# Reshaping a nanobody against an AraC family regulator

The target was an AraC family transcriptional regulator from Escherichia: MTKTQAKLLIYKANKFMQKLDGIDSFSITLLYDNSSLMRKEFHQTHNIDCLNDRLFLPHPVNINLLISQIVTLSGTAECFRCWLIYEGKVKIVINGNNFTSFAQSIFREQGTYDLTLFFDITRRVIVVCDNEYDIDIYTTTY

The starting nanobody, numbered sequentially along its chain, was: DVQLQASGGGSVQAGGSLRLSCVASQNISSFVLTGWYRQVPGSQRERVALIFLDRPKYAGSVEGRFTISRDNAKNSIYLQMNNLKPEDSAVYYCRAVDNPQYWGQGTQVTVSS

Here is the predicted structure of the unmutated complex.
Amino acid sequence: MTKTQAKLLIYKANKFMQKLDGIDSFSITLLYDNSSLMRKEFHQTHNIDCLNDRLFLPHPVNINLLISQIVTLSGTAECFRCWLIYEGKVKIVINGNNFTSFAQSIFREQGTYDLTLFFDITRRVIVVCDNEYDIDIYTTTY
Amino acid sequence: DVQLQASGGGSVQAGGSLRLSCVASQNISSFVLTGWYRQVPGSQRERVALIFLDRPKYAGSVEGRFTISRDNAKNSIYLQMNNLKPEDSAVYYCRAVDNPQYWGQGTQVTVSS
């Protein structure tokens, strides 16, 4: 990735984050050639017992129920710390004061319920797949 | 921008085998969830096989017949489809899940009696 491409990607990530609610602070880090090393660290949890397929009928989706399920599965409080990988190349670490508002704002800005979050305090990953017909939620400890 | 290229579809008689491939434009190991879906015209796209943090999971209708795998060195996921049945006929799509999520273009699988 060129220096110009990196600057553009950081700019895009910053603009996306600035539209979101419930955030106290965030930091953006480029994932150079070590992105597979991050995945390797997570591989140490290979004995994952619960690949949990939860189906929500998506139209209309009950957003409060969906967020409640994310909170329950992640173990997060409203004051939260999580991180995500943006466009496969950028890690964004997020500290916030209102997880519900944060999640609502992501769904608003994306226009979908897709969401992948890692929660440092509880060591849980949540993947929400908006499949147009239903919503799948996958979760495990990492 | 991530691109996924699916291939390996074709026509086969019932009981036959096919292997689907999906090549990512960047490091496949950076995706938390990857997998294969299929769609019959007039129906919704359905889950076939997924890898979640290296653990595979299968739809009940394909378990024991299909095997999903990942080759990080080739940035690829595969679907080995054995003992194919006419009801396996569909367009197969690969998916990679991150922020945002990505889909490959479909590859047609046709299984004749």
């Amino acid at each position: 990735m060129t220096k110009t491409q990196a600057k553009l990607l950081i700019y895009k990530a910053n603009k996306f984050m600035q539209k979101l609610d419930g955030i106290d602070s965030f930091s953006i880090t480029l994932l150079y050639d070590n992105s597979s090393l991050m995945r390797k660290e997570f591989h140490q949890t290979h004995n994952i017992d619960c690949l949990n397929d939860r189906l929500f009928l998506p139209h209309p989706v009950n957003i409060n129920l969906l967020i409640s399920q994310i909170v329950t599965l992640s173990g997060t409080a409203e004051c939260f710390r999580c991180w995500l990988i943006y466009e496969g190349k950028v890690k964004i670490v997020i500290n916030g004061n209102n997880f519900t508002s944060f999640a609502q704002s992501i769904f608003r800005e994306q226009g979908t319920y897709d969401l992948t979050l890692f929660f440092d305090i509880t060591r849980r990953v949540i993947v929400v797949c908006d499949n147009e017909y239903d919503i799948d939620i996958y979760t495990t400890t990492y | 921008d991530v691109q996924l290229q699916a291939s390996g579809g074709g026509s086969v008689q019932a009981g036959g085998s096919l292997r689907l491939s999906c090549v990512a434009s960047q490091n496949i190991s950076s995706f938390v969830l990857t997998g294969w879906y299929r769609q019959v015209p007039g129906s919704q796209r359905e889950r076939v096989a997924l890898i979640f943090l290296d653990r595979p999971k299968y739809a009940g209708s394909v378990e024991g017949r299909f095997t999903i795998s990942r080759d990080n060195a080739k940035n690829s996921i595969y679907l080995q489809m054995n003992n194919l049945k006419p009801e396996d006929s569909a367009v197969y799509y690969c998916r990679a899940v991150d922020n945002p999520q990505y889909w490959g273009q479909g590859t047609q699988v046709t299984v004749s009696s």

All structures and binding effects described here came from computer prediction, not from experiments at the bench.

## CDR2 and the target's strands

The first mutant carried threonine in place of Phe52 in the nanobody's CDR2, and predicted affinity decreased. The phenyl ring had rested on the target's Val125, Val127, Tyr138, Thr139 and Thr140, whereas threonine only grazed target Ile48. A small, polar side chain was probably a poor cover for this largely hydrophobic patch. The starting design remained the incumbent.

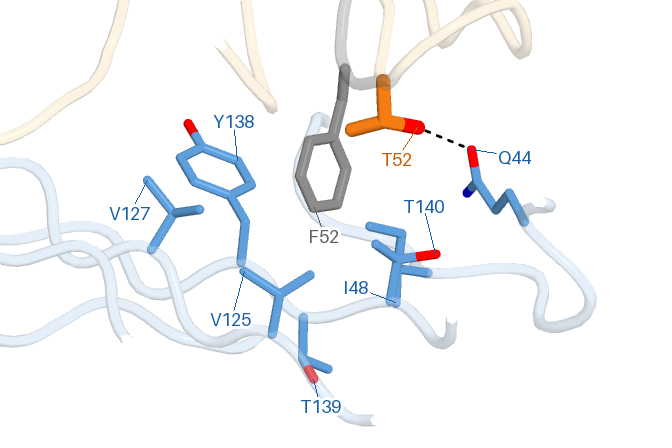
Threonine (orange) in place of Phe52 (gray), with target residues in blue, including Val125, Val127 and Tyr138. In every panel, a dashed line is a polar contact in that particular model; the text follows the consensus of the predictions, so the two can differ.

Next came glutamate in place of Phe52, serine in place of Leu53 and glutamine in place of CDR3's Arg95. The trio was predicted to be very harmful, and no reliable binding arrangement emerged. Arg95 had lain against target Cys129 and hydrogen-bonded to target Asn131. Losing that arginine, or making two greasy residues polar, could have been responsible.

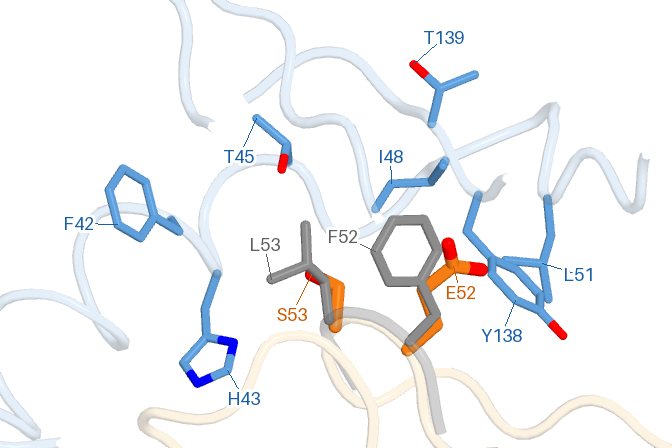
Glutamate in place of Phe52 and serine in place of Leu53, overlaid on the earlier pose near target Phe42, Ile48 and Tyr138.

With leucine in place of Phe31, arginine in place of Leu53 and aspartate in place of Tyr102, one in each CDR, predicted affinity fell sharply. The complex could not be modelled with confidence. All three original residues had only brushed the target, so their contacts did not explain the loss.

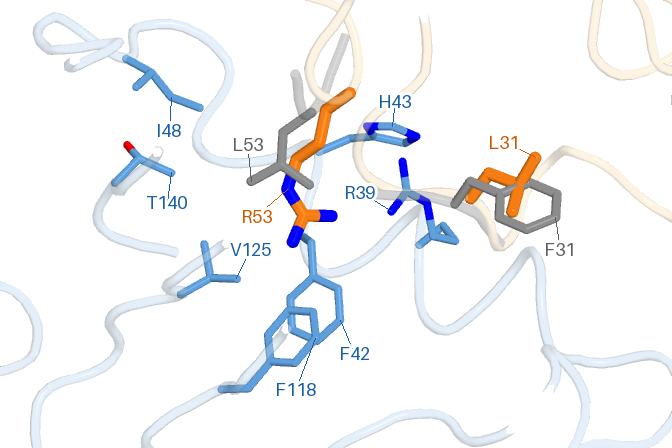
Arginine in place of Leu53 and leucine in place of Phe31, overlaid on the earlier pose near target Arg39, Phe42 and Val125.

Proline in place of Leu33, tyrosine in place of Phe52 and glutamate in place of Asp98 were together predicted to be very harmful. The nanobody's placement was again uncertain. Its CDR1 residue Leu33 had leaned on target Tyr138, and proline may have distorted the backbone there, though no substitution could be singled out.

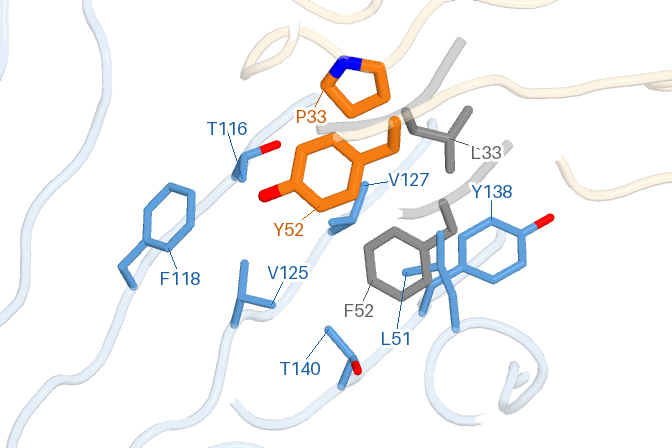
Tyrosine in place of Phe52 and proline in place of Leu33, near target Val125, Val127 and Tyr138.

## Where CDR2 and CDR3 meet the target's loops

Arginine in place of Lys57, in CDR2, was predicted to be harmless but no help. It kept the salt bridge to target Asp53, as its positive charge would suggest, while giving up a contact with target Leu51. The incumbent stayed.

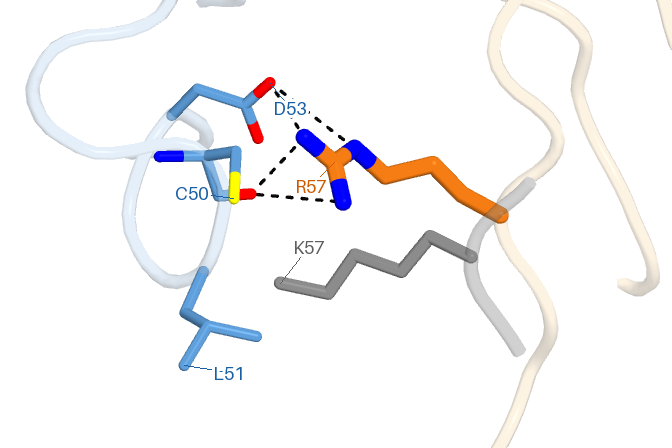
Arginine in place of Lys57, beside target Cys50, Leu51 and Asp53.

Glycine in place of Asp98, in CDR3, left predicted affinity about the same. The aspartate's contact with target Ile85 and its hydrogen bond to the backbone of target Gly88 disappeared. The nanobody's Ser30 bonded to that backbone instead, perhaps compensating. This mutant was not kept.

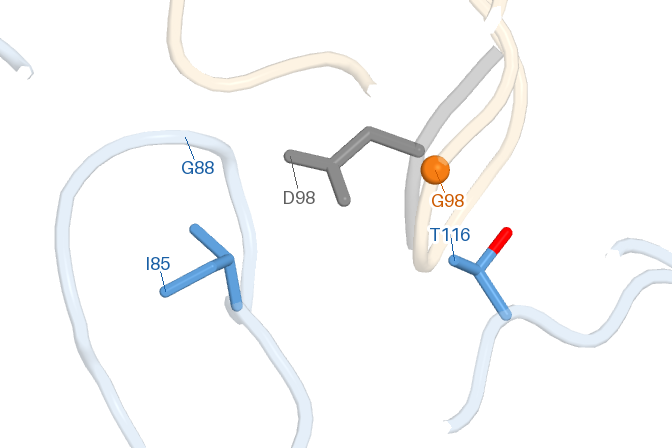
Glycine in place of Asp98, with target Ile85, Gly88 and Thr116.

Predicted affinity decreased with glutamate in place of Leu53. The leucine had lightly touched target Val125 and Thr140; glutamate lay against target Phe42, and the nanobody's neighboring Phe52 lost contact with target Val127. A carboxylate probably suited these oily surroundings poorly.

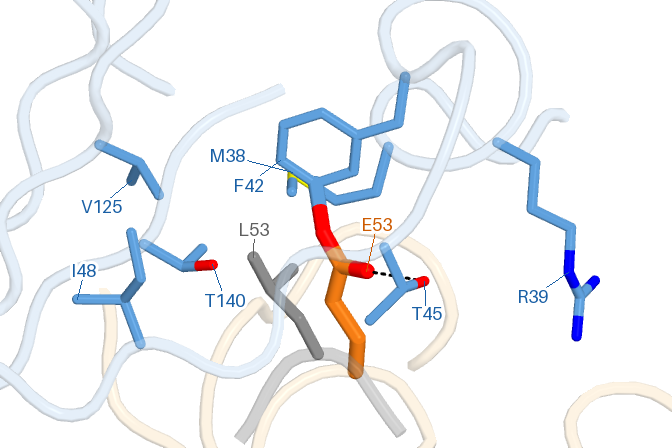
Glutamate in place of Leu53, with target Phe42, Val125 and Thr140.

Another mutant combined alanine in place of Ser30, proline in place of Lys57 and aspartate in place of Asn99, and was predicted to be harmful. The nanobody shifted, and its salt bridge to target Asp53 vanished. CDR3's Asn99 had hydrogen-bonded to the target backbone at Ile85, Glu87 and Thr116, whereas aspartate sat near target Asp114. Repulsion between those two acids may have contributed.

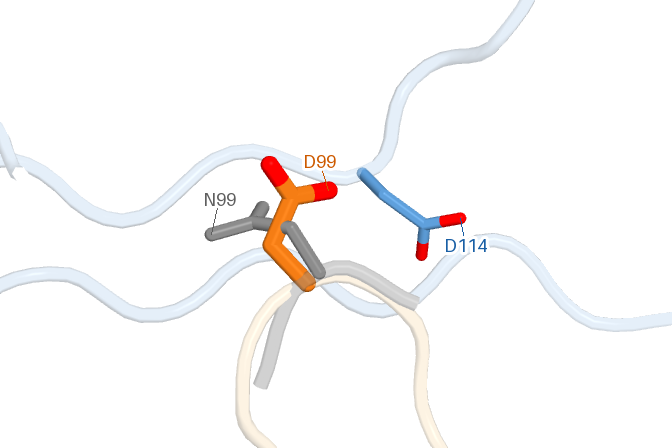
Aspartate in place of Asn99 near target Asp114, with the old binder overlaid on the new pose.

Arginine in place of Asp98 was predicted to be helpful. The arginine rested on target Gly88 and the nanobody shifted, its framework Tyr37 gaining a hydrogen bond to target Tyr138 while its Asn99 lost bonds to the target backbone. Positive charge may have suited a loop containing target Glu87, although no salt bridge to it appeared. Simply removing the acid, as glycine had, was not enough. This mutant became the incumbent.

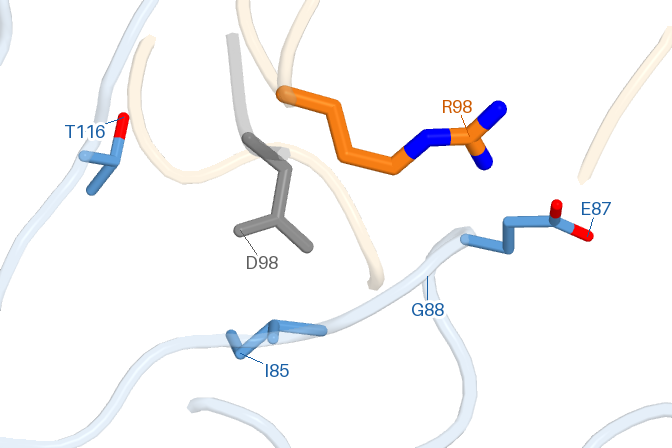
Arginine in place of Asp98, with target Ile85, Glu87 and Gly88.

## CDR2 and its neighbors around Tyr138 and Cys50

On this new background, tyrosine in place of Leu33, leucine in place of Phe52 and leucine in place of Arg95 brought a large decrease in predicted affinity. No dependable pose was found. The incumbent's Arg95 had formed a salt bridge with target Asp136 and hydrogen bonds with target Asn131 and Tyr138, none of which a leucine side chain could supply. The other substitutions may also have mattered.

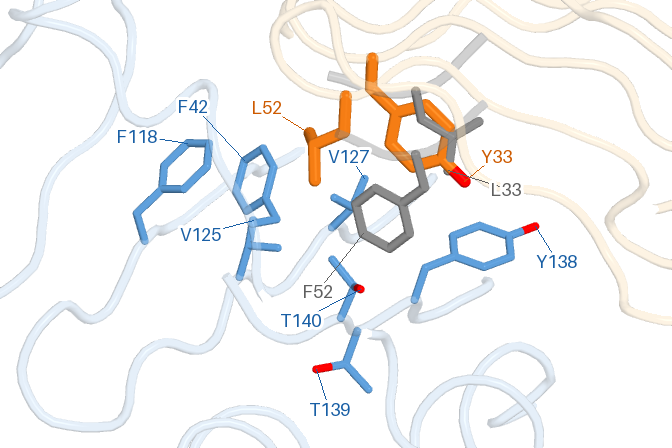
Leucine in place of Phe52 and tyrosine in place of Leu33, near target Phe118, Val127 and Tyr138.

Lysine in place of Arg55, arginine in place of Lys57 and aspartate in place of Arg98 were jointly predicted to be harmful. The nanobody moved, and its Tyr37 lost the bond to target Tyr138. Lys55 scarcely reached the target, while Arg57 met target Cys50. Undoing the earlier gain at position 98 was the likeliest cause, since both CDR2 substitutions preserved charge.

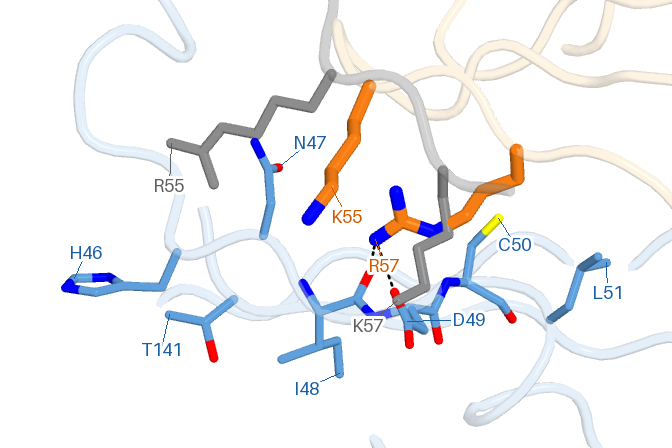
Arginine in place of Lys57 and lysine in place of Arg55, near target Asn47, Cys50 and Leu51.

With leucine in place of Phe52, lysine in place of Arg55 and asparagine in place of Lys57, predicted affinity increased. Where Arg55 had only skimmed the surface, lysine formed a salt bridge with target Asp49, hydrogen-bonded to the backbone of target Ile48 and lay against target Cys50. Leu52 kept contact with just Thr139 and Thr140 of the target, and Asn57 touched the surface only lightly.

The lysine's new bonds offered a plausible explanation, but both Lys55 and Leu52 had appeared in poorer mutants, so the credit belonged to the combination. All three substitutions joined Arg98 in the new incumbent.

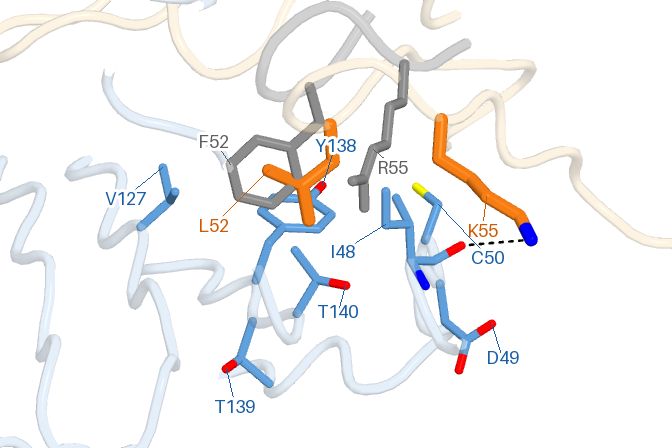
Leucine in place of Phe52 and lysine in place of Arg55, with target Ile48, Asp49, Cys50, Thr139 and Thr140.

Valine in place of Ser30, tyrosine in place of Leu52 and valine in place of Leu53 were predicted to be very harmful, leaving no trustworthy model of the complex. The incumbent's Ser30 had touched target Asn34, and its Leu53 had nestled among target Phe42, Val125, Thr140 and Tyr142. The shorter valine may have underfilled that site, or tyrosine may have crowded its neighbor.

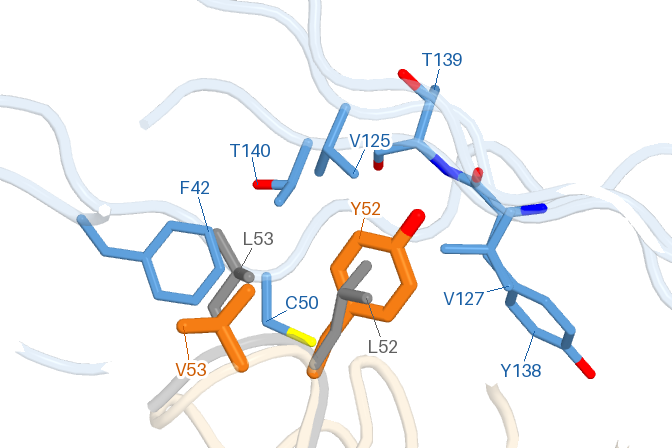
Tyrosine in place of Leu52 and valine in place of Leu53, overlaid on the earlier pose near target Phe42, Val125 and Thr140.

## CDR1 and CDR3

Predicted affinity dropped steeply with asparagine in place of Ser29, threonine in place of Leu33 and serine in place of Arg95. The binding geometry was unresolved. The original residues had met the target's Ser35, Tyr138 and Asp136, respectively. Serine lacked arginine's charge and reach, and threonine offered less hydrophobic surface than leucine, but their effects could not be separated.

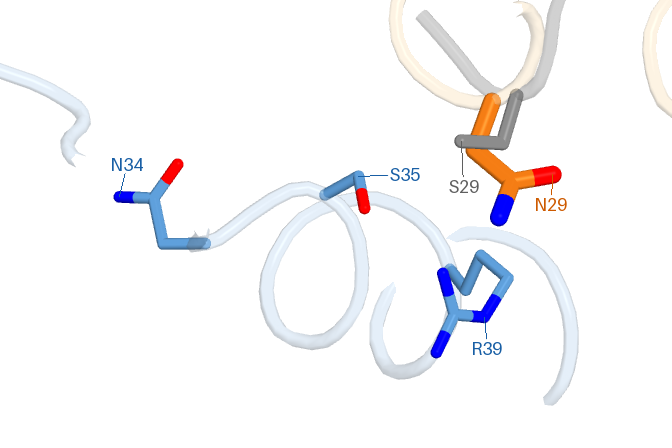
Asparagine in place of Ser29, near target Asn34, Ser35 and Arg39.

A mutant with isoleucine in place of Leu52, tyrosine in place of Val97 and tyrosine in place of Arg98 was predicted to be very harmful. Tyr97 retained valine's contacts with target Val127 and Cys129 and added hydrogen bonds to the target backbone. However, Tyr98 found no stable partner, Ile52 traded target Thr139 and Thr140 for Tyr138, and the nanobody's Leu53 let go of target Tyr142. Those losses apparently outweighed the additions.

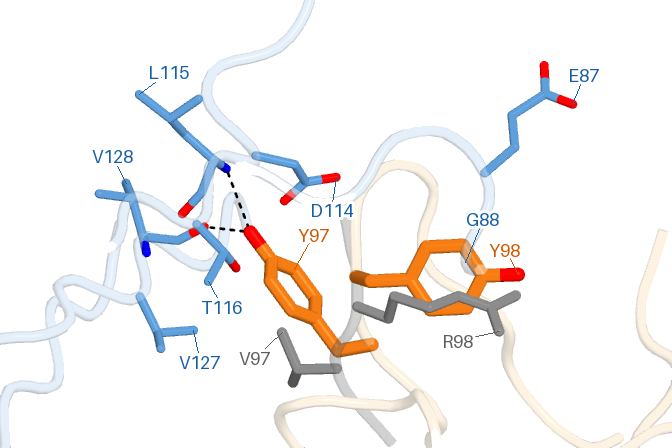
Tyrosine in place of both Val97 and Arg98, near target Gly88, Asp114, Leu115 and Val127.

Glutamine in place of Asn99 was predicted to be harmless, with no clear gain. It kept the hydrogen bond that asparagine now made to target Gln110 and added others to the target backbone at Asp114 and Thr116. Meanwhile the nanobody's Val32 and Val97 lost contact with target Phe118 and Val127, respectively, possibly cancelling the benefit. The incumbent stayed.

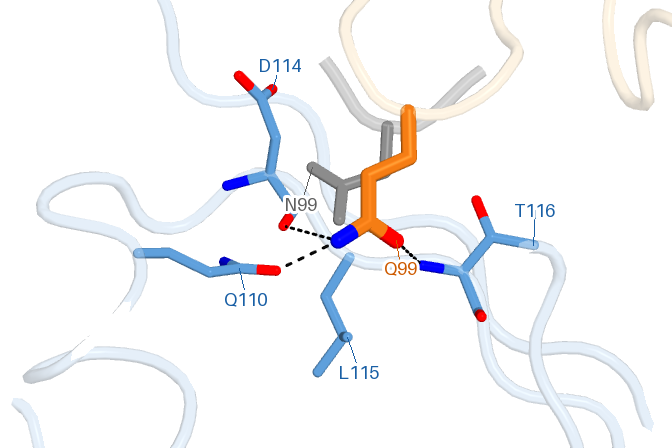
Glutamine in place of Asn99, with target Gln110, Asp114, Leu115 and Thr116.

## What this target wants

The best design carried Leu52, Lys55, Asn57 and Arg98, with a confidently modelled interface and much higher predicted affinity than the start.

Its sequence was: DVQLQASGGGSVQAGGSLRLSCVASQNISSFVLTGWYRQVPGSQRERVALILLDKPNYAGSVEGRFTISRDNAKNSIYLQMNNLKPEDSAVYYCRAVRNPQYWGQGTQVTVSS

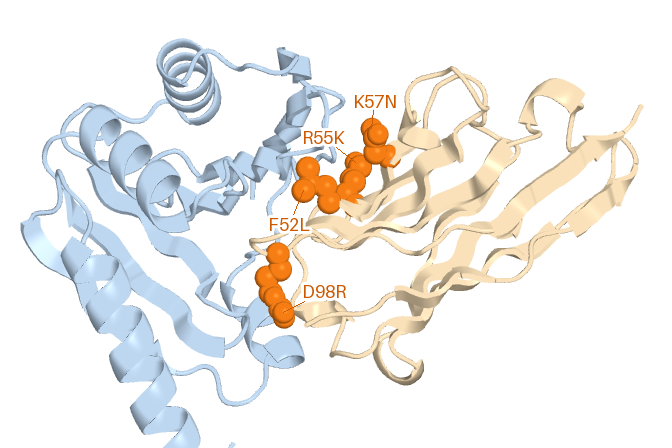
The final complex, with the target in pale blue, the binder in pale orange and the changed side chains as orange spheres.

The predictions favored hydrophobic nanobody residues over the target's strands: Val32 and Val97 around target Val127, Leu33 and Leu50 on target Tyr138, and leucines at 52 and 53 around target Thr140. Threonine at 52 and glutamate at 53 each lowered predicted affinity on their own.

Around that core, the predictions favored polar and positive side chains: Lys55, in its combination, facing target Asp49; Arg95 facing target Asp136; and Arg98 on target Gly88. The nanobody's Tyr37 and Gln101 supplied hydrogen bonds, and its position 99 accepted either neutral amide.

The predictions argued against returning to aspartate at 98 and, less conclusively, against an acid at 99 or any replacement of Leu33 or Arg95, changes tested only in combination. Extra contacts alone did not reliably raise predicted affinity when existing ones were lost along the way.